Side-chain replacements in a nanobody against an anti-sigma factor antagonist

The target is an anti-sigma factor antagonist from a Betaproteobacteria bacterium. All structures and outcomes here are computed rather than measured, with each change judged from the predicted interface.

Target sequence: MAAARDDKSRFFAMSLIRLTFSERLDLQNAMTELGAHQRSLDAAGGHSQAITAPESIVADLSGLHEVDTAALAVLLQLDRETRRRFGKPLVIESAPRQLRALAELTSVDRLMTWQA

Starting nanobody (VHH): QVQLVESGGGLVQAGGSLRLSCAASGYTDSILYMGWFRQAPGKEREGVAAMNLRDGGTLYADSVKGRFTISRDKGKNTVYLQMDSLKPEDTATYYCAALVSLPGGGEILHWGQGTQVTVSS

Predicted complex (target, then binder):
């Protein structure tokens, strides 16, 4: 997307960290995806010359189409790590209905921070 | 990693002008946007101006449109904020910020240390 005059949603939205997931998060790729986002958190935690923004840390799930219960494990682990590293929960944005249903079925939905 | 160094803050009378600069160094190929936020005492930090470094597109907060201009040096990751017609309400700490892509997908917003701008009436 070119920088439009109203592209406030990316820069001015003030999310500190946005972790983007695409297509699939399931048993076949869970460890790879976890590792990739752990490297992102390492990069985020190892750098700042300045005041960190007070805003949220977001898992952007808008691109996910295929999930199973391994997705819950990955997200819970990342939430544990954002809380440990930054004192902030991982806010789950745009979760597919299947993931939300799996979280409710397994009673882990209340351990997670959801945004519609 | 990316490092941001700001300069150009100071004290100025209302109606005056200042020019802030911010130089980015380090792994700058992953910078998507550079721009400015500000924070006055007792208030939340707010966006002021930003530039998409790939296509040069700009955004401004409504409160500064027509008075502030963001620009960049060609071929460098240095951005400037020209602030004209300054008002006492513009008094704040101004932070350079860069939106940087993350290796696992997504972005992080990096902040500079800030530079003080004080506009006296």
């Amino acid at each position: 997307m070119a920088a439009a005059r109203d592209d406030k949603s990316r820069f001015f939205a003030m999310s500190l960290i946005r972790l983007t997931f695409s297509e699939r998060l399931d048993l076949q790729n869970a460890m790879t995806e976890l590792g990739a986002h752990q490297r992102s958190l390492d990069a985020a935690g190892g750098h700042s010359q300045a005041i960190t923004a007070p805003e949220s840390i977001v898992a952007d799930l808008s691109g996910l189409h295929e999930v199973d219960t391994a997705a819950l494990a990955v997200l819970l682990q990342l939430d544990r790590e954002t809380r440990r590293r930054f004192g902030k929960p991982l806010v789950i944005e745009s979760a597919p209905r299947q993931l939300r249903a799996l979280a409710e079925l397994t009673s882990v939905d209340r351990l997670m921070t959801w945004q519609a | 990693q990316v490092q941001l160094v700001e300069s150009g803050g100071g004290l100025v009378q209302a109606g005056g002008s200042l020019r802030l600069s911010c130089a980015a160094s380090g792994y700058t190929d992953s910078i998507l946007y550079m721009g400015w936020f500000r924070q006055a005492p007792g208030k939340e930090r707010e966006g002021v101006a930003a530039m998409n470094l790939r296509d040069g597109g700009t955004l401004y907060a409504d409160s500064v449109k027509g008075r502030f201009t963001i620009s960049r040096d060609k071929g460098k990751n240095t951005v400037y904020l020209q602030m004209d017609s300054l008002k006492p309400e513009d008094t704040a700490t101004y932070y350079c910020a860069a939106l940087v892509s993350l290796p696992g997908g997504g972005e992080i917003l990096h902040w500079g240390q800030g530079t003080q701008v004080t506009v006296s009436s």

Residues are numbered sequentially along each chain, not by an antibody scheme. In the starting design, the binder's Tyr33, Phe37, Ala50, Ala97, Leu99 and Leu109 gather around Phe11 on a target helix, and Phe37 also reaches the target's Phe12 and Met14. The binder's CDR3 loop pairs its backbone with the target's Leu16, Arg18 and Thr20, and rests its tip on another helix at Ser40 and Ala43. Each mutant is made from the best design so far and compared with it.

The first replacement is P103N, at the CDR3 tip, where the proline lies against the target's Ser40 and Ala43. In this mutant, the predicted interaction is greatly weakened. Asn103 finds no lasting contact, so the loop probably loses both a nonpolar surface and the ring that restrains its backbone.

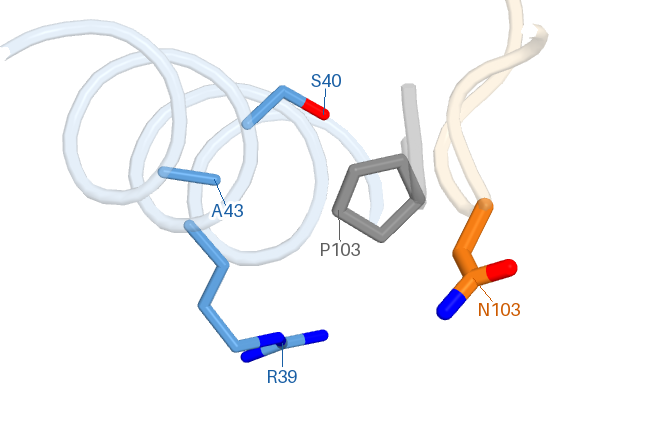
P103N near the target's Arg39, Ser40 and Ala43, with the old side chain gray, the new one orange and target residues blue. In every panel, a dashed line is a polar contact in that particular model; the text counts only contacts that most of the models share.

D55V and G104S come together. Asp55 in CDR2 has no steady partner, while the backbone of Gly104 hydrogen-bonds to the target's Ser40. On this prediction, the pair would make binding much weaker. The binder cannot be placed reliably, leaving no contacts to read. The loop may need glycine's backbone freedom, but either replacement could be responsible.

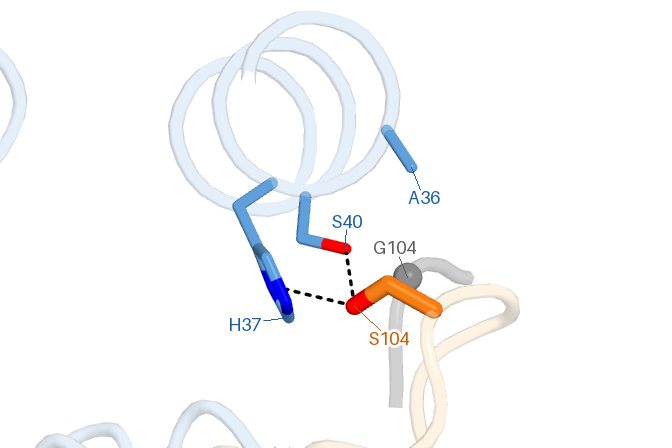
G104S beside the target's Ala36, His37 and Ser40.

Next are Y33V and T58I. Tyr33 in CDR1 hydrogen-bonds to the target's Asp7 and leans on Phe11, while Thr58 in CDR2 grazes the target's Arg5. This mutant is predicted to bind more avidly than the starting design, and both replacements are carried forward. Val33 packs against Asp7 and Phe11, and Ile58 brushes the target's Lys8. The binder's Ala50 and Leu109 gain contacts with Lys8 and Met14, respectively. A smaller residue at 33 may let the helix settle closer, though neither replacement is tested alone.

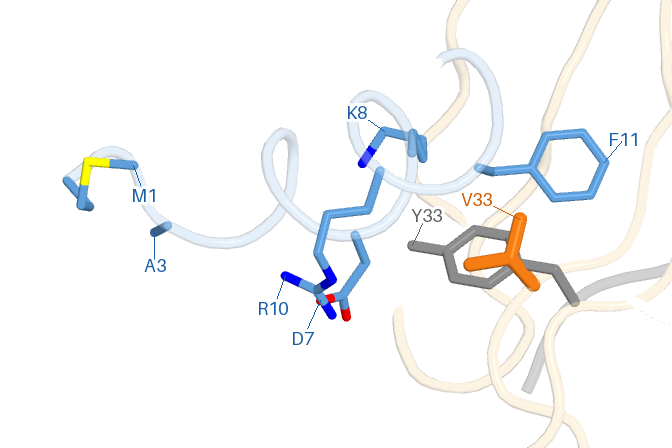
Y33V among target residues including Asp7, Lys8, Arg10 and Phe11.

S101A and E107Q both fall in CDR3. Ser101 has no regular contact, whereas Glu107 forms salt bridges with the target's Arg10 and Arg18 and pairs with the Arg18 backbone. The modelled interaction is much weakened. Ala101 stays unengaged, and Gln107 keeps only the backbone bond. Glutamine has glutamate's shape without its charge, so the lost salt bridges are the likely cause, although S101A may contribute.

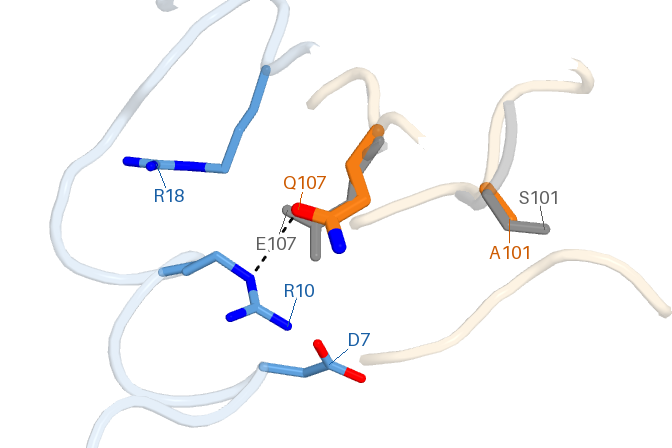
E107Q and S101A with the target's Asp7, Arg10 and Arg18.

L102F replaces a CDR3 leucine that rests on the target's Ser40. Binding is predicted to be far weaker. Phe102 meets Ala43 instead, the binder's Pro103 leaves Ser40 and Ala43, and Gly104 loses its hydrogen bond. The larger ring seems to pry the loop tip off the helix, at a cost that new contacts elsewhere do not repay.

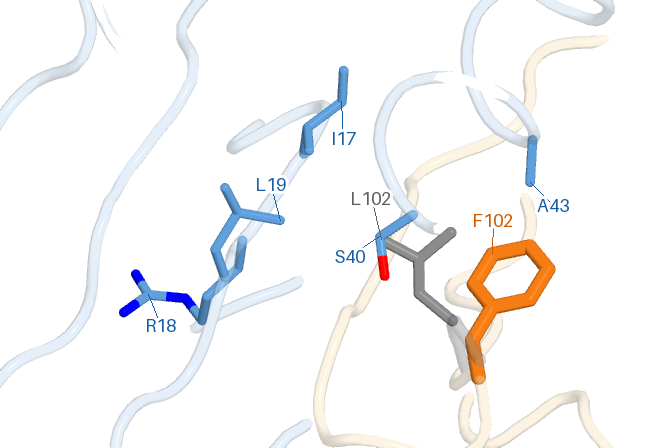
L102F with the target's Ile17, Arg18, Leu19, Ser40 and Ala43.

N52D changes a CDR2 asparagine that hydrogen-bonds to the target's Asp7. The mutant is expected to bind about as well as the best design so far, and is not kept. Asp52 sits near the like charge of Asp7 but also touches the target's positive Lys8, so repulsion and attraction may roughly cancel.

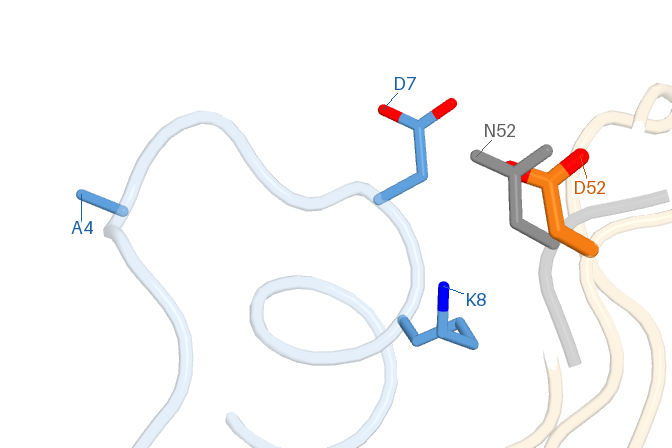
N52D near the target's Ala4, Asp7 and Lys8.

P103S returns to the proline lying on the target's Ser40 and Ala43. In this mutant, the computed interaction is weakened. Ser103 holds no steady contact, which suggests that a small polar side chain cannot stand in for the ring.

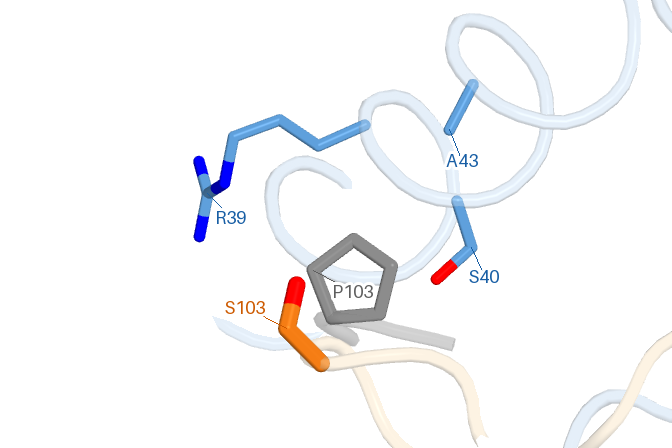
P103S near the target's Arg39, Ser40 and Ala43.

N52W puts tryptophan in place of the asparagine bonded to the target's Asp7. On this prediction, it would make binding weaker. Trp52 reaches the target's Lys8 and Phe11, but the binder loses packing of Val33 on Asp7, Ala50 on Lys8 and Glu107 on Arg10. Since aspartate is tolerated here, crowding is a likelier explanation than the missing hydrogen bond.

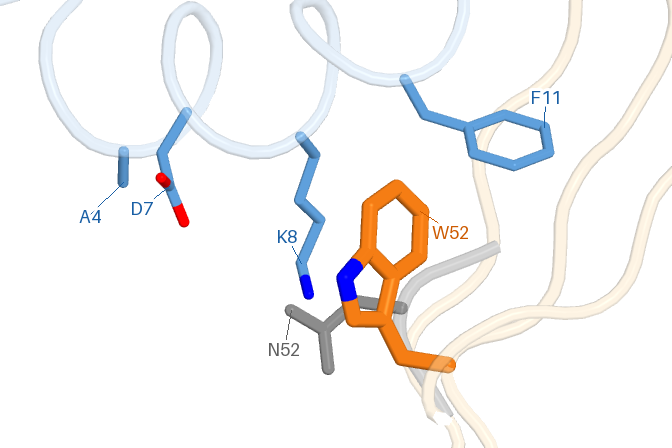
N52W with the target's Ala4, Asp7, Lys8 and Phe11.

G57L and L59I are both in CDR2, where Gly57 skims the target's Lys8 and Leu59 lies against Lys8 and Phe12. The mutant is predicted to bind less avidly than the best design so far. Both new residues keep those contacts. Elsewhere some packing is gained, but the binder's Ala50 leaves Lys8 and its Trp111 loses a hydrogen bond to the target's Glu55. These shifts do not single out either replacement.

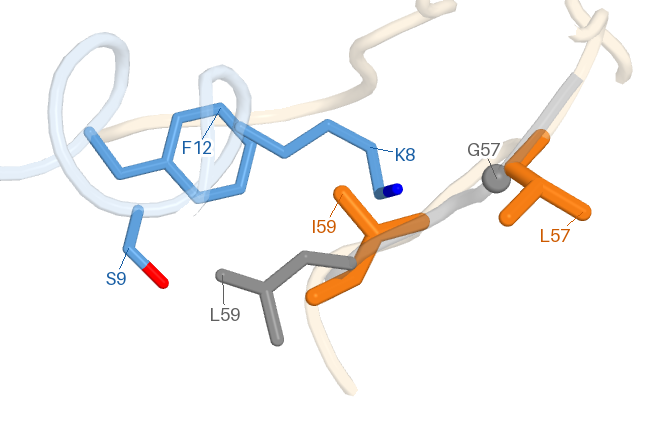
L59I and G57L with the target's Lys8, Ser9 and Phe12.

P103L places leucine where proline meets the target's Ser40 and Ala43. The predicted interaction is weakened. Leu103 also fails to settle on the helix, so a nonpolar side chain is apparently not enough without proline's shape or stiffness.

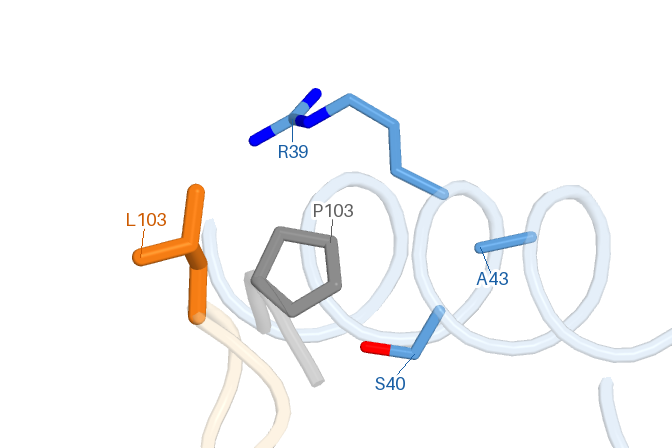
P103L near the target's Arg39, Ser40 and Ala43.

I108L alters a CDR3 residue packed against the target's Ile17 and Ala44. On this prediction, binding would be stronger, and the replacement joins Y33V and T58I. Leu108 keeps both contacts and adds the target's Leu16, while the binder's Asn52 picks up Lys8. Moving the branch point one carbon outward probably gives a better fit to this nonpolar patch at the same size.

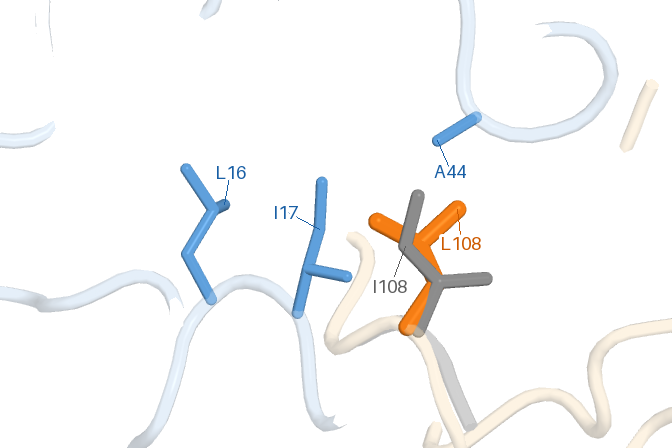
I108L with the target's Leu16, Ile17 and Ala44.

R54K changes a CDR2 arginine with no persistent target contact. The mutant is expected to bind about as well as the best design so far, which stays unchanged. Lys54 keeps the positive charge and is equally unengaged, so the interface presumably notices little.

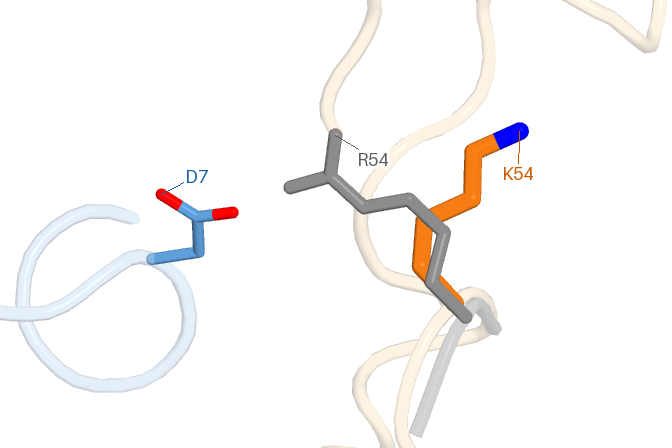
R54K with the target's Asp7.

P103L is now made in the design carrying Leu108, again removing the proline from the target's Ser40 and Ala43. The modelled interaction is weakened here too. Leu103 has no stable partner, and the binder's Gly104 loses its bond to Ser40, consistent with proline holding the loop tip in shape.

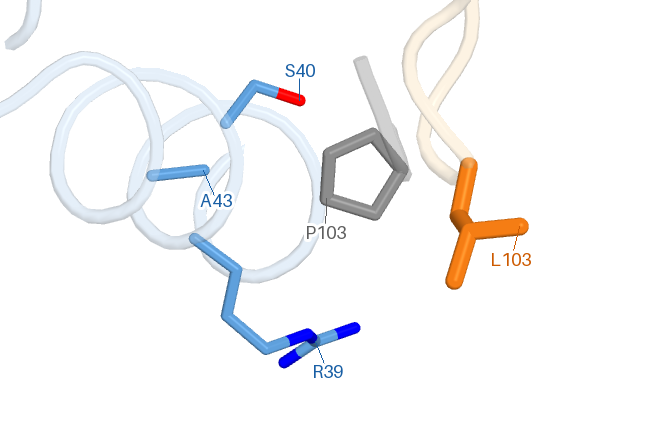
P103L with the target's Arg39, Ser40 and Ala43.

L59G is combined with G106L. The binder's Leu59 covers the target's Lys8 and Phe12, while Gly106 in CDR3 lightly touches Arg18 and Thr20. The pair is predicted to make binding far weaker, and no dependable arrangement of the complex emerges. Lost packing at 59 and added bulk beside the target strand at 106 are both plausible causes.

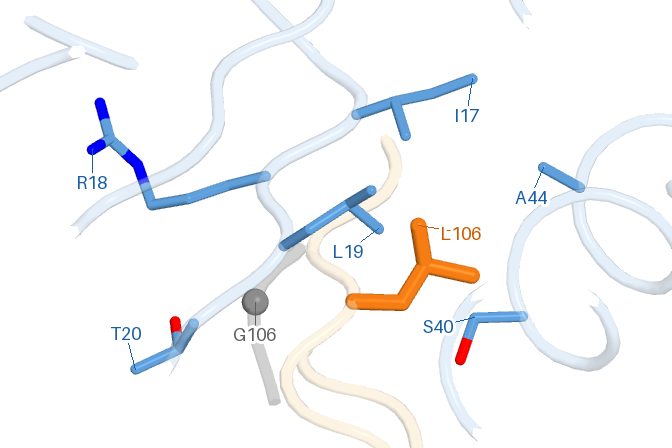
G106L with the target's Ile17 to Thr20, Ser40 and Ala44.

I58Y replaces the CDR2 isoleucine that brushes the target's Lys8. This mutant is predicted to bind about as well as the best design so far, and is set aside. Tyr58 makes the same glancing contact, so the larger ring seems to find nothing more to pack against.

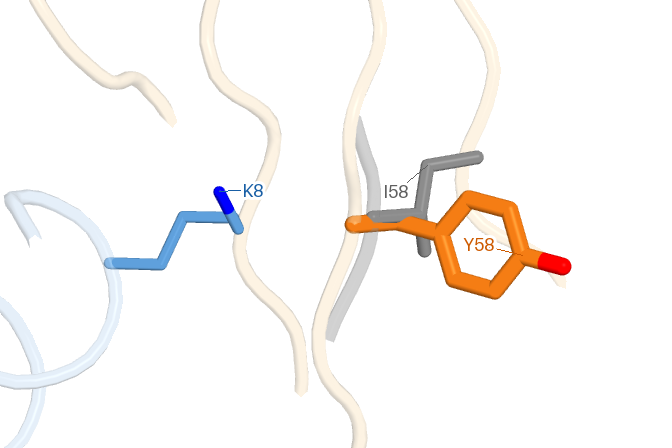
I58Y beside the target's Lys8.

G35A and A98F enlarge two binder residues, in CDR1 and CDR3, that only just reach the target's Phe11. The computed interaction is weakened. Neither new side chain engages the target, and the binder's Val33 loses contact with Asp7, as does Asn52 with both Asp7 and Lys8. Extra volume from either or both may distort the surface that seats this helix.

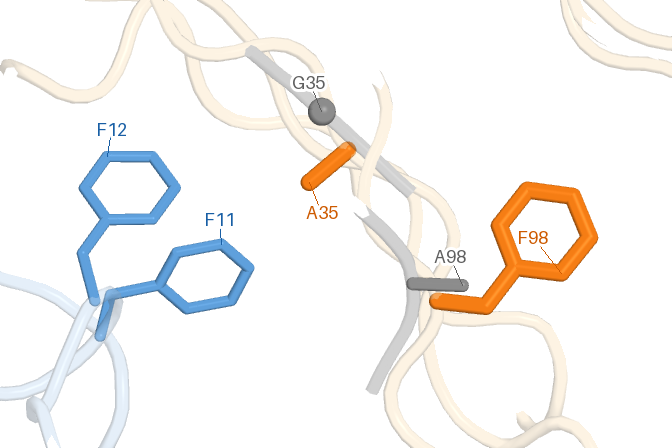
G35A and A98F with the target's Phe11 and Phe12.

E107L replaces the glutamate that forms a salt bridge with the target's Arg10 and pairs with the backbone of Arg18. On this prediction, binding would be much weaker. The binder docks differently, with Leu107 bonded to the backbone of the target's Ala4 and lying against Ala4 and His47. Together with the mutant containing E107Q, this suggests that the negative charge is what matters here.

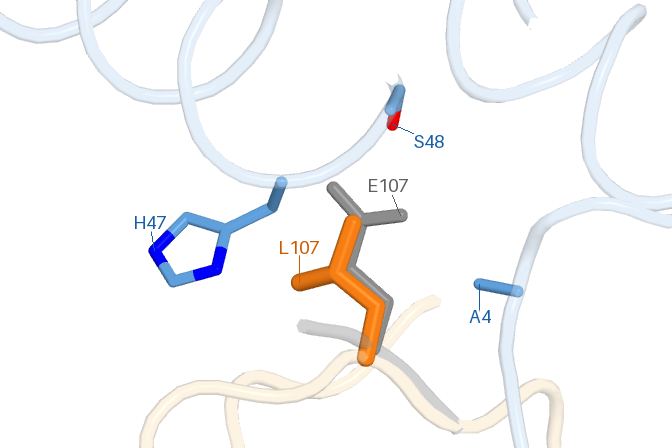
E107L with the target's Ala4, His47 and Ser48, the old binder laid onto the new pose.

I58E puts glutamate where isoleucine grazes the target's Lys8. The mutant is expected to bind more avidly than the best design so far, and is carried forward. Glu58 still only skims Lys8, with no salt bridge. In CDR3, the backbones of Pro103 and Gly106 take over from Gly104 in bonding to the target's Ser40, and Gly105 releases Thr20. Longer-range attraction to Lys8 could explain why glutamate helps where tyrosine does not, but the contacts do not settle it.

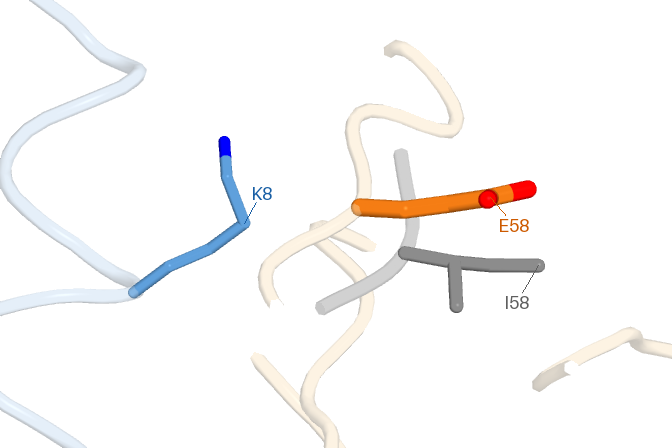
I58E beside the target's Lys8.

L99I changes a CDR3 leucine resting on the target's Phe11. In this mutant, the predicted interaction is weakened. Ile99 touches both Phe11 and the target's Arg10, so the contacts do not account for the loss. Branching next to the backbone may simply fit less well here.

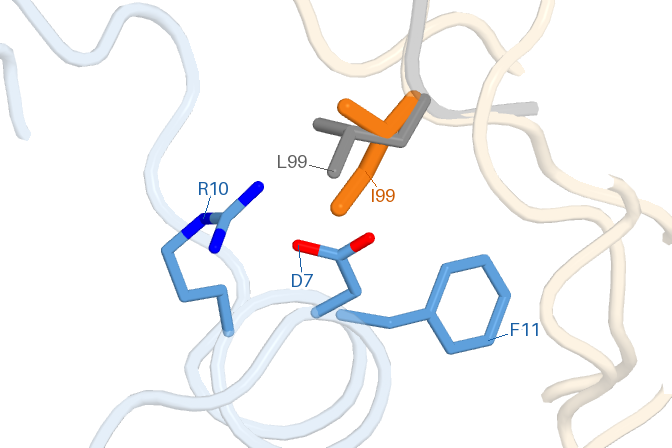
L99I with the target's Asp7, Arg10 and Phe11.

The best design overall carries Y33V, T58E (by way of isoleucine) and I108L. It is predicted to bind far better than the starting design, and its interface is modelled with confidence.

Final nanobody: QVQLVESGGGLVQAGGSLRLSCAASGYTDSILVMGWFRQAPGKEREGVAAMNLRDGGELYADSVKGRFTISRDKGKNTVYLQMDSLKPEDTATYYCAALVSLPGGGELLHWGQGTQVTVSS

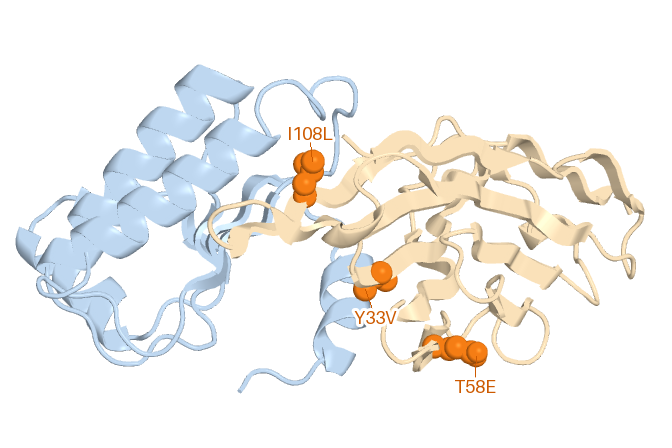
The whole final complex, with the target pale blue, the binder pale orange and side chains that differ from the start as orange spheres.

The predictions favor a close nonpolar fit around the target's Phe11, Phe12 and Met14, built from the binder's Val33, Phe37, Ala50, Leu59, Ala97, Leu99, Leu109 and Trp111. They also favor a CDR3 backbone paired with the target's Leu16 and Arg18, with glutamate at binder position 107 to meet Arg10 and leucine at 108 against Leu16. Along the target's Ser40 and Ala43, the binder's Leu102 and Pro103 do better than every alternative tried. Near the target's Asp7 and Lys8, a compact polar residue suits position 52 and glutamate suits 58.

They disfavor losing the charge at 107, replacing Pro103, putting large aromatic rings at 52 or 102, and using isoleucine at 99. Enlarging Ala98 or the glycines at 35, 57, 104 and 106, or changing Leu59, also looks unfavorable, though that evidence comes only from paired replacements.